Side-chain edits in a minibinder directed at an AraC-type DNA-binding protein

The binder covers a mostly helical surface of an AraC-type DNA-binding protein from Prevotella sp. tc2-28, where methionines and aromatic side chains form a hydrophobic patch bordered by polar and charged residues. All structures here are predictions, and the binding outcomes are computed from them, not measured.

Target sequence: MCICTHKLSINCNMFSLVPIHFTEHHDVGFYASQLCITPRYLSQIAREVSGRTVVDYINQMLLMETSYLLQQTSLPIADIAVRLHFSETASLTRFFTRMKGVNPREFRKGR

Starting binder, 66 residues: SSKIEKLIKFLEKNFPEFGRYLRRYVKKGGLRKSKRISKKISKLLKKEPNLSAGEYIDYMFKIFLD

Co-folded model of the target and the binder:
Amino acid sequence: MCICTHKLSINCNMFSLVPIHFTEHHDVGFYASQLCITPRYLSQIAREVSGRTVVDYINQMLLMETSYLLQQTSLPIADIAVRLHFSETASLTRFFTRMKGVNPREFRKGR
Amino acid sequence: SSKIEKLIKFLEKNFPEFGRYLRRYVKKGGLRKSKRISKKISKLLKKEPNLSAGEYIDYMFKIFLD
């Protein structure tokens, strides 16, 4: 059964879905399909309600989890990439470096 | 600290899945304790009982990704 398209309901449901699924689903299309709406409409609602895109929320969650794993575990960078469903270690490294301004090894070393 | 616990309880009430994630994150040592972080949490708790969901979440990311 599709969820009501009322903007408030959609926004609340998005905040429920992202923390559950962000390590496995990095794309807006997944979340839009779970809410039974188009990706364009979901992005419009997120911008209207919060001023942020859905992708921004997903990326912030991925950044939090990556930062945690780098600081609080000894997992190799490659294993973090697998755990967070990045296609390659290089993809995680590019993502993290873009978001934090330092590569994962430098961040782990002594931030 | 009691400020972090207040914040997590508020989030668990209003954004249950996000609050659960943050409780685990803090329990596992993901949030560094500092005077600066404590100040940011205090400011958030004082600022706006009526912050929009997006504003609150954005402020949370600034705290936890500092």
């Amino acid at each position: 059964m599709c969820i009501c398209t009322h903007k408030l309901s959609i926004n609340c449901n998005m905040f429920s879905l992202v923390p559950i699924h962000f390590t496995e689903h990095h794309d807006v299309g997944f979340y839009a399909s779970q809410l039974c709406i188009t990706p364009r409409y979901l992005s419009q609602i997120a911008r209207e309600v919060s001023g942020r895109t859905v992708v921004d929320y997903i990326n912030q969650m991925l950044l939090m989890e990556t930062s945690y794993l780098l600081q609080q575990t000894s997992l190799p960078i490659a294993d973090i990439a697998v755990r967070l469903h990045f296609s390659e270690t290089a993809s995680l490294t590019r993502f993290f470096t873009r978001m934090k301004g330092v590569n994962p090894r430098e961040f782990r070393k002594g931030r | 600290s009691s400020k972090i616990e207040k914040l997590i309880k508020f989030l668990e009430k209003n954004f249950p899945e996000f609050g659960r994630y943050l409780r685990r994150y803090v329990k596992k040592g993901g949030l560094r304790k500092s005077k600066r972080i404590s100040k940011k949490i205090s400011k958030l708790l004082k600022k706006e009982p009526n912050l929009s969901a997006g504003e609150y979440i954005d402020y949370m990311f600034k705290i936890f990704l500092d």

The binder meets this surface mainly through its second and fourth helices. From helix 2, F18, Y21, L22 and Y25 lie along target P19, F22, M61, M64 and Y68. From helix 4, A53, I57, F61, F64 and L65 cover a stretch running from target F15 past Y57 to L63 and M64. Each trial is made on, and compared with, the parent sequence, meaning the best design up to that point.

Trial 1. For G54I+F61V, the prediction is greatly reduced binding. Both positions lie in helix 4, where G54 only grazes target F15 and S50, while F61 rests against target Y57, Q60, M61 and M64. The variant has no reliable pose. Valine may be too short to replace the ring, or isoleucine may crowd the space beside the former glycine. Neither edit is kept.

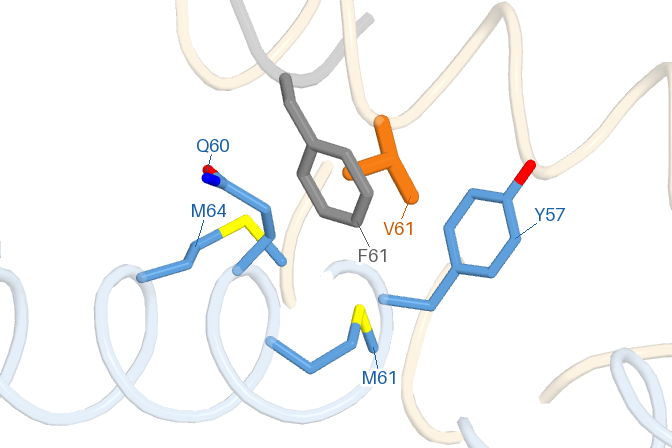
Binder edit F61V beside target Y57, Q60, M61 and M64, with the old side chain in gray, the new one in orange and target residues in blue. Here and below, any dashes link polar atoms that lie close in one sampled model; the text goes by what most predictions agree on, which may be fewer bonds.

Trial 2. In terms of predicted binding, L22R+R32Y is a large step backward from the parent sequence. Binder L22, in helix 2, touches target M64, and loop residue R32 barely reaches target Q71 and R111. The edited binder cannot be placed with confidence. A charge beside the hydrophobic patch is a plausible cause, although the tyrosine may contribute. The pair is dropped.

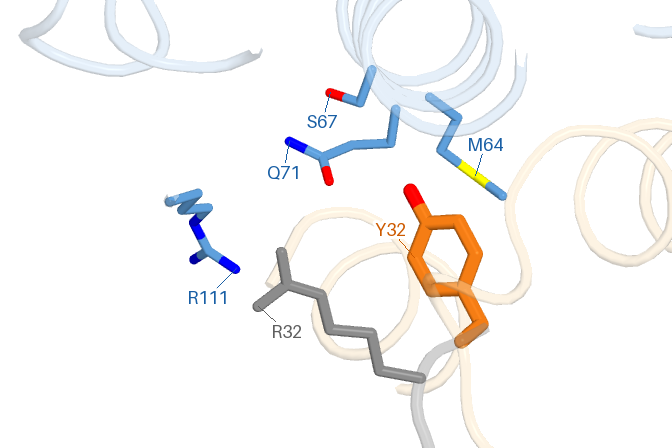
R32Y near target M64, S67, Q71 and R111, with the variant laid onto the earlier pose.

Trial 3. With Y21A+G29D in place, the binder is predicted to fall far below the parent sequence, which stays. In helix 2, Y21 lies against target F22, M61 and M64 and hydrogen-bonds to target E65, while the G29 backbone bonds to target Q72. No dependable complex emerges. Alanine removes both ring and hydroxyl, which could explain the loss, but its effect is not separated from that of the aspartate.

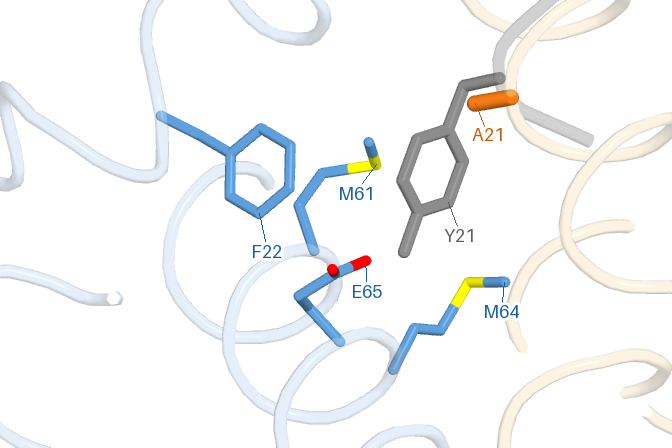
Y21A near target F22, M61, M64 and E65, superposed on the earlier pose.

Trial 4. The predicted call on Y25W is much weaker binding. Binder Y25, in helix 2, sits against target M64 and Y68, and with tryptophan there the pose becomes uncertain. Aromatic character alone appears insufficient, perhaps because the larger double ring does not fit against these neighbours. Tyrosine is retained.

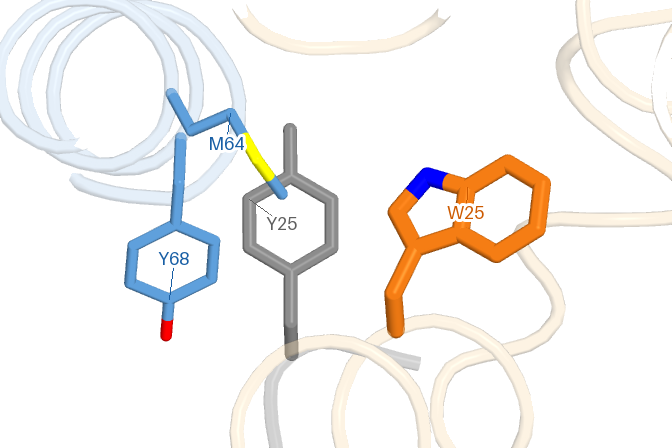
Y25W near target M64 and Y68, superposed on the earlier pose.

Trial 5. In modelled binding, F61M is a major setback relative to the parent sequence. The phenylalanine contacts target Y57, Q60, M61 and M64, whereas the methionine variant has no trustworthy placement. Since methionine is also hydrophobic, this single edit suggests that the site depends on the flat, rigid shape of the ring. It is discarded.

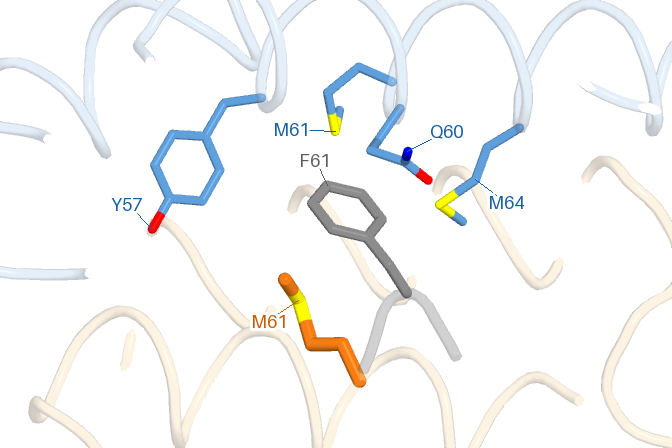
F61M among target Y57, Q60, M61 and M64, superposed on the earlier pose.

Trial 6. Carrying F61N, the binder is expected to underperform the parent sequence by a wide margin. Again no convincing pose is found. A short, polar amide probably covers little of target Y57, M61 and M64 and is costly to bury against them. Phenylalanine stays.

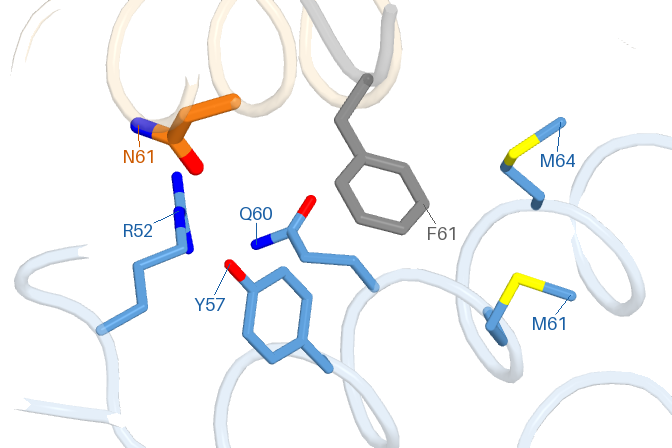
F61N near target R52, Y57, Q60, M61 and M64, superposed on the earlier pose.

Trial 7. For A53I+D66T, the computed result is sharply reduced binding. Binder A53, in helix 4, touches target F15, while the terminal D66 has no lasting target contact. The variant's position is unresolved. Crowding by the branched isoleucine seems the likelier cause, though the pairing leaves this open. Both edits are set aside.

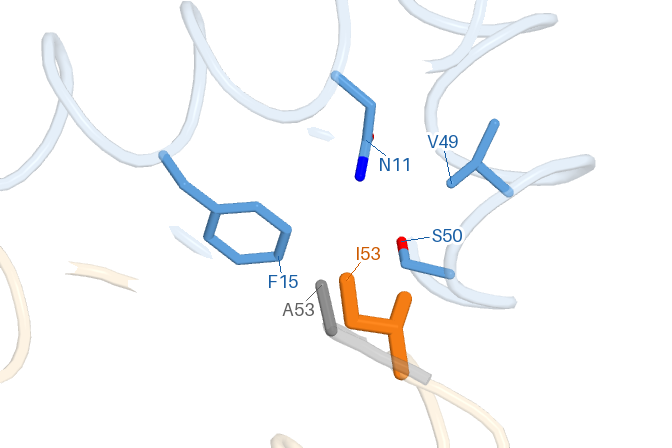
A53I near target N11, F15, V49 and S50.

Trial 8. In terms of predicted binding, F64L is a step backward from the parent sequence and is not kept. Leucine at this helix 4 position still meets target M64, as phenylalanine does, but binder L22 loses its contact with that methionine. The smaller side chain may cover it less completely.

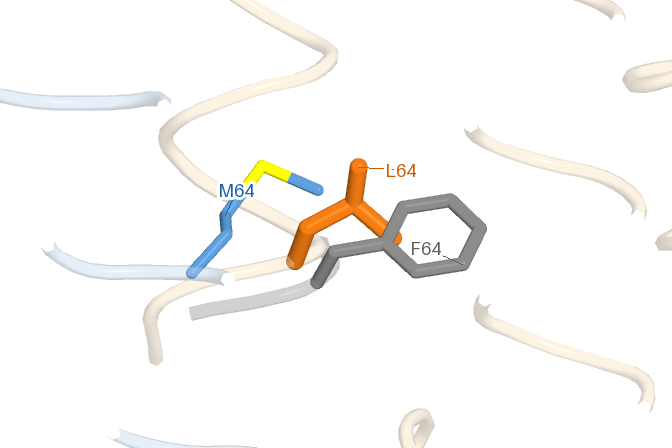
F64L beside target M64.

Trial 9. With F18L+G30F in place, the binder is predicted to underperform the parent sequence. Binder F18, in helix 2, lies against target P19 and M61, and loop residue G30 skims target Y68 and Q72. The variant yields no firm pose. Either losing a ring at the interface or adding one in the loop could be responsible, and neither edit goes forward.

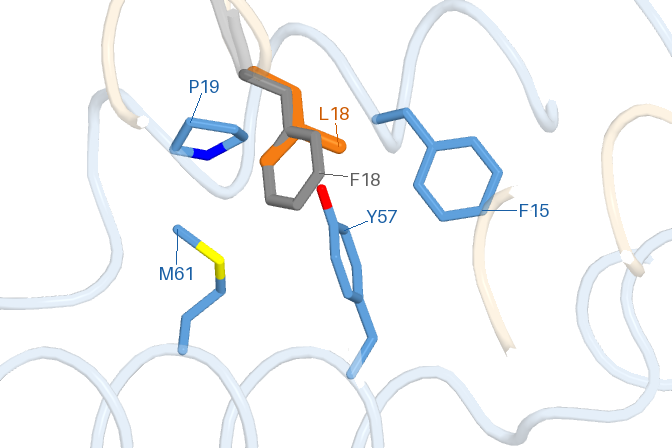
F18L near target F15, P19, Y57 and M61.

Trial 10. The predicted call on L65N is enhanced binding. At the end of helix 4, leucine touches target L63 and M64, and its backbone hydrogen-bonds to target K100. Asparagine preserves these contacts and adds hydrogen bonds to the target Q60 side chain and the backbone of target Q60 and M64. The amide probably gains by satisfying polar groups that leucine cannot. Binder L22 loses contact with target M64, so that contact appears dispensable. L65N enters the parent sequence.

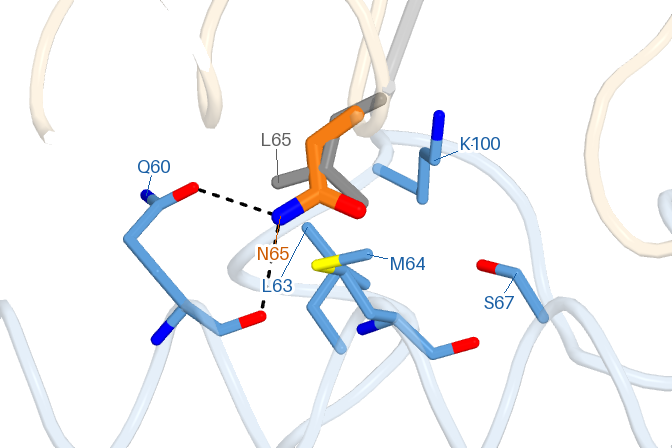
L65N among target Q60, L63, M64, S67 and K100.

Trial 11. In computed binding, E17D+Y21R+D58E is a large loss relative to the parent sequence. Before the edits, binder E17 in helix 2 touches target P19 and I20, Y21 joins the hydrophobic patch to target E65, and D58 in helix 4 forms a salt bridge with target R52. No reliable pose remains. The acidic swaps preserve charge, making the lost tyrosine ring the leading suspect, as in trial 3, though it is not isolated. None is kept.

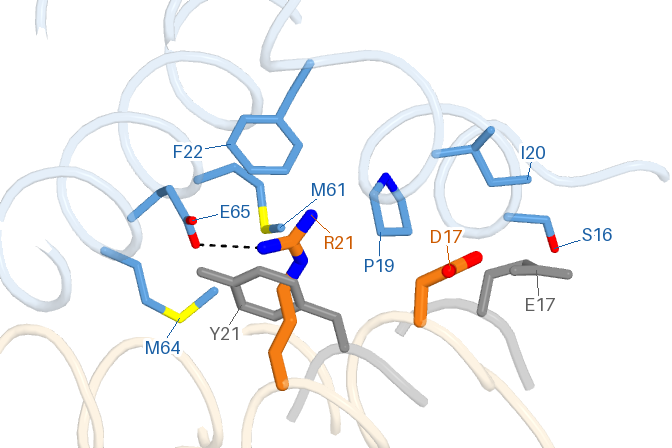
Y21R and E17D near target S16, P19, I20, F22, M61, M64 and E65.

Trial 12. With I57R, the binder is expected to perform far worse than the parent sequence. Isoleucine, in helix 4, contacts target F15 and Y57, but arginine keeps only the former. The pose shifts, separating binder F18 from target P19 and breaking the bond between the binder G29 backbone and target Q72. A long, charged side chain seems poorly suited to this aromatic spot, and isoleucine stays.

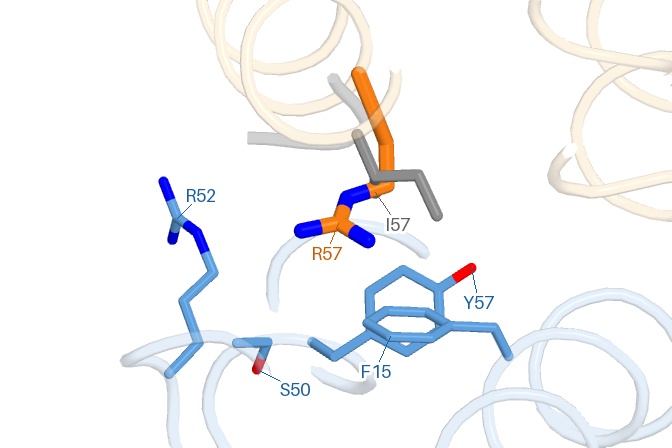
I57R near target F15, S50, R52 and Y57.

Trial 13. For K27E+K28D+D58W, the prediction is greatly enhanced binding. In helix 2, position 27 has no steady target contact before or after, while D28 keeps the lysine's contact with target Y68 and adds a hydrogen bond to it. W58 gives up the salt bridge to target R52 and instead spreads across target R52, D56 and Y57. Elsewhere, binder F15 gains target C12, binder I57 loses target Y57, and binder G29 loses its bond to target Q72. The broad indole plausibly contributes, but this trial cannot apportion the gain. All three edits are carried forward.

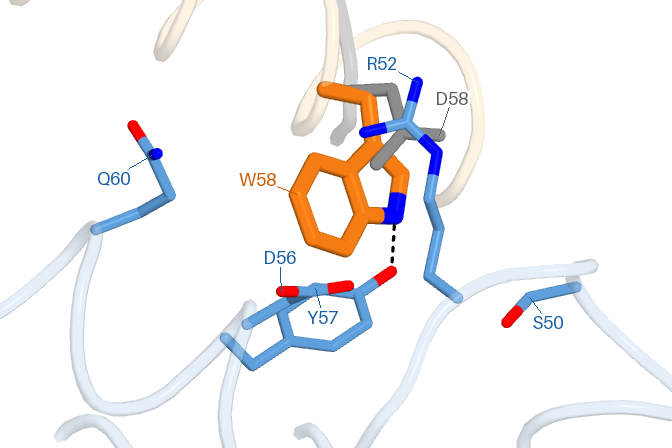
D58W near target S50, R52, D56, Y57 and Q60.

Trial 14. In terms of modelled binding, W58V is a large step backward from the parent sequence. Valine still touches target R52 but no longer reaches target D56 or Y57. This single edit supports an important role for the tryptophan, probably because its wide face spans a surface that a small hydrophobic group cannot. W58 is retained.

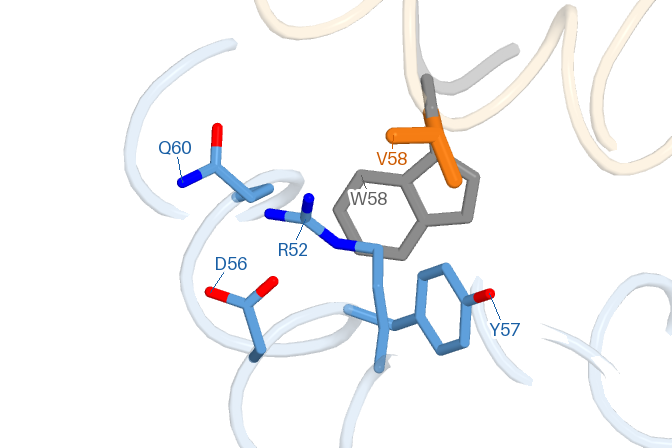
W58V near target R52, D56, Y57 and Q60.

Trial 15. With Y25Q+F61Y in place, the binder is predicted to trail the parent sequence badly. Q25 still meets target M64 and Y68, and Y61 keeps the phenylalanine's partners. Binder L22, D28 and W58 even gain contacts with target M64, Q72 and Q60, respectively, so the contacts do not explain the result. A buried hydroxyl at position 61 or the missing ring at position 25 might be costly. The pair is rejected.

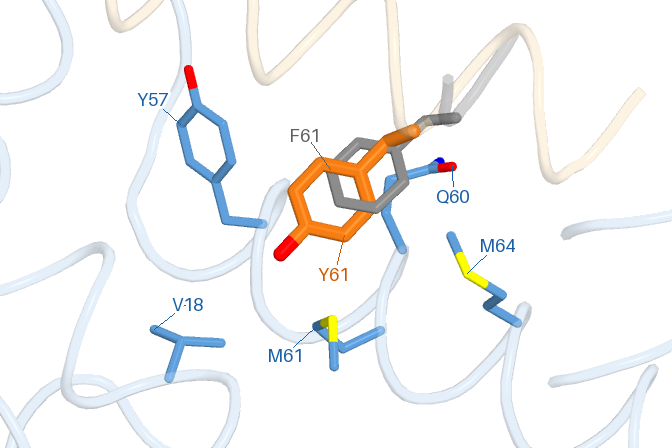
F61Y among target V18, Y57, Q60, M61 and M64.

Trial 16. The computed call on F61M+F64Q is strongly reduced binding. Both helix 4 rings lie against target M64, with F61 also covering target Y57, Q60 and M61, and without them the binder has no credible pose. F61M alone is damaging in trial 5, so the added effect of glutamine is unknown. Both phenylalanines stay.

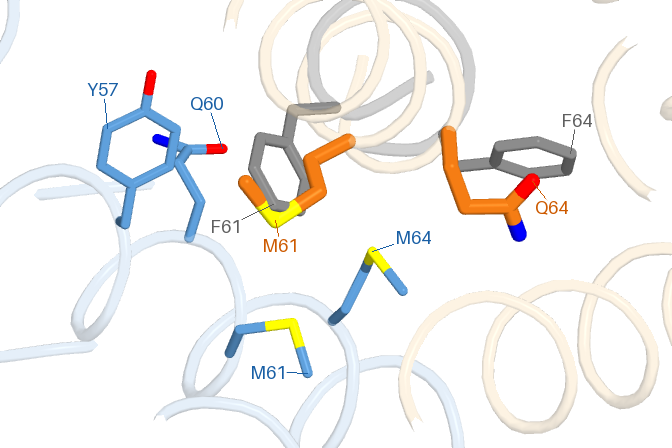
F61M and F64Q near target Y57, Q60, M61 and M64.

Trial 17. In predicted binding, G29S+G54E is an improvement over the parent sequence. Binder G29 grazes target Q72, and serine only brushes target Y68 and Q72. G54 has no steady contact in this parent, whereas glutamate hydrogen-bonds to target N11 and rests on target F15, which binder W58 now also touches. Glutamate seems the likelier contributor, offering a polar tip on a nonpolar stem, but it is not tested alone. Both edits are adopted.

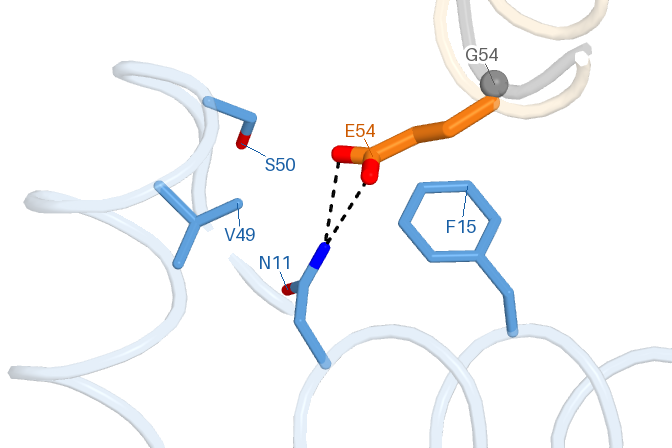
G54E near target N11, F15, V49 and S50.

Trial 18. Carrying F15M, the binder is expected to roughly match the parent sequence. Methionine at this binder loop position touches target C12 and F15, just as phenylalanine does. Binder E17 gains contact with target P19, while Y21 packs less against target E65, and R24 and D28 lose some of their hold on target Y68. The position appears to accept either hydrophobic side chain. With no clear gain, the edit is not adopted.

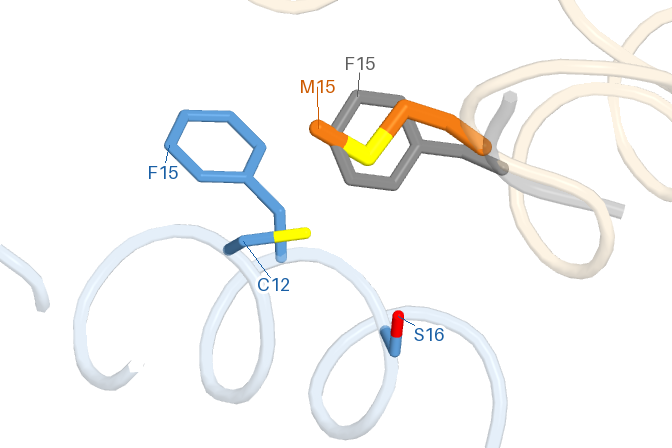
Binder edit F15M near target C12, F15 and S16.

Trial 19. In terms of computed binding, R24I+I57L+N65T is a major step backward from the parent sequence. Binder R24, in helix 2, forms a salt bridge with target E65 and both touches and hydrogen-bonds to target Y68, whereas isoleucine merely grazes target L8. Position 57 trades target F15 for Y57, and T65 retains none of the asparagine's contacts. The pose shifts, and binder F15, F18 and Y21 lose packing against target C12, P19 and E65, respectively. Lost polar anchors on both helices may explain this, but no single edit can be blamed. None is kept.

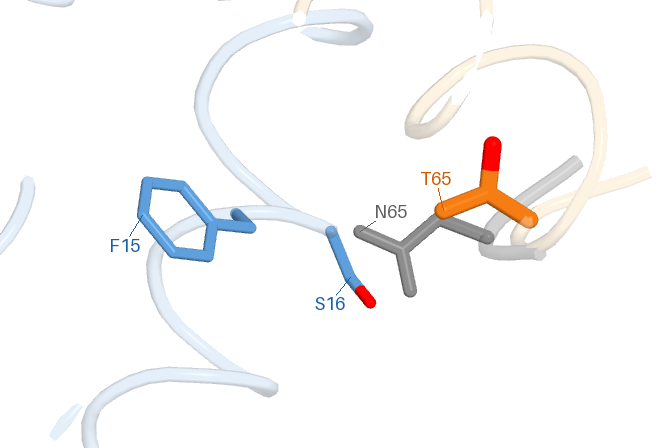
N65T with target F15 and S16, the old binder laid onto the new pose.

The best design overall carries K27E+K28D+G29S+G54E+D58W+L65N. It has a confidently modelled interface and is predicted to bind far better than the starting binder.

Final binder: SSKIEKLIKFLEKNFPEFGRYLRRYVEDSGLRKSKRISKKISKLLKKEPNLSAEEYIWYMFKIFND

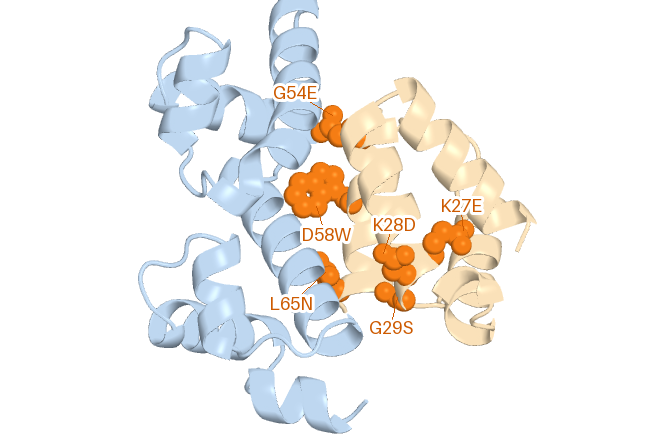
The whole final complex, with the target in pale blue, the binder in pale orange and side chains that differ from the start as orange spheres.

The predictions favor a binder with an aromatic core over target Y57, M61, M64 and Y68. Single edits support phenylalanine at binder positions 61 and 64, tyrosine at 25, tryptophan at 58 across target R52, D56 and Y57, and a nonpolar isoleucine at 57 against target F15. Binder F18 and Y21 also appear to belong to this core, although the evidence comes from combined edits.

Around the core, the predictions favor side chains that both pack and hydrogen-bond. Asparagine at binder position 65, facing target Q60, is the clearest case. Less directly supported are binder E54 toward target N11, D28 toward target Y68, and R24 toward target E65 and Y68. Binder position 15 tolerates phenylalanine or methionine. The edits to avoid are those that replace core rings with smaller or more flexible groups, enlarge position 25 to tryptophan, or put arginine against the hydrophobic patch.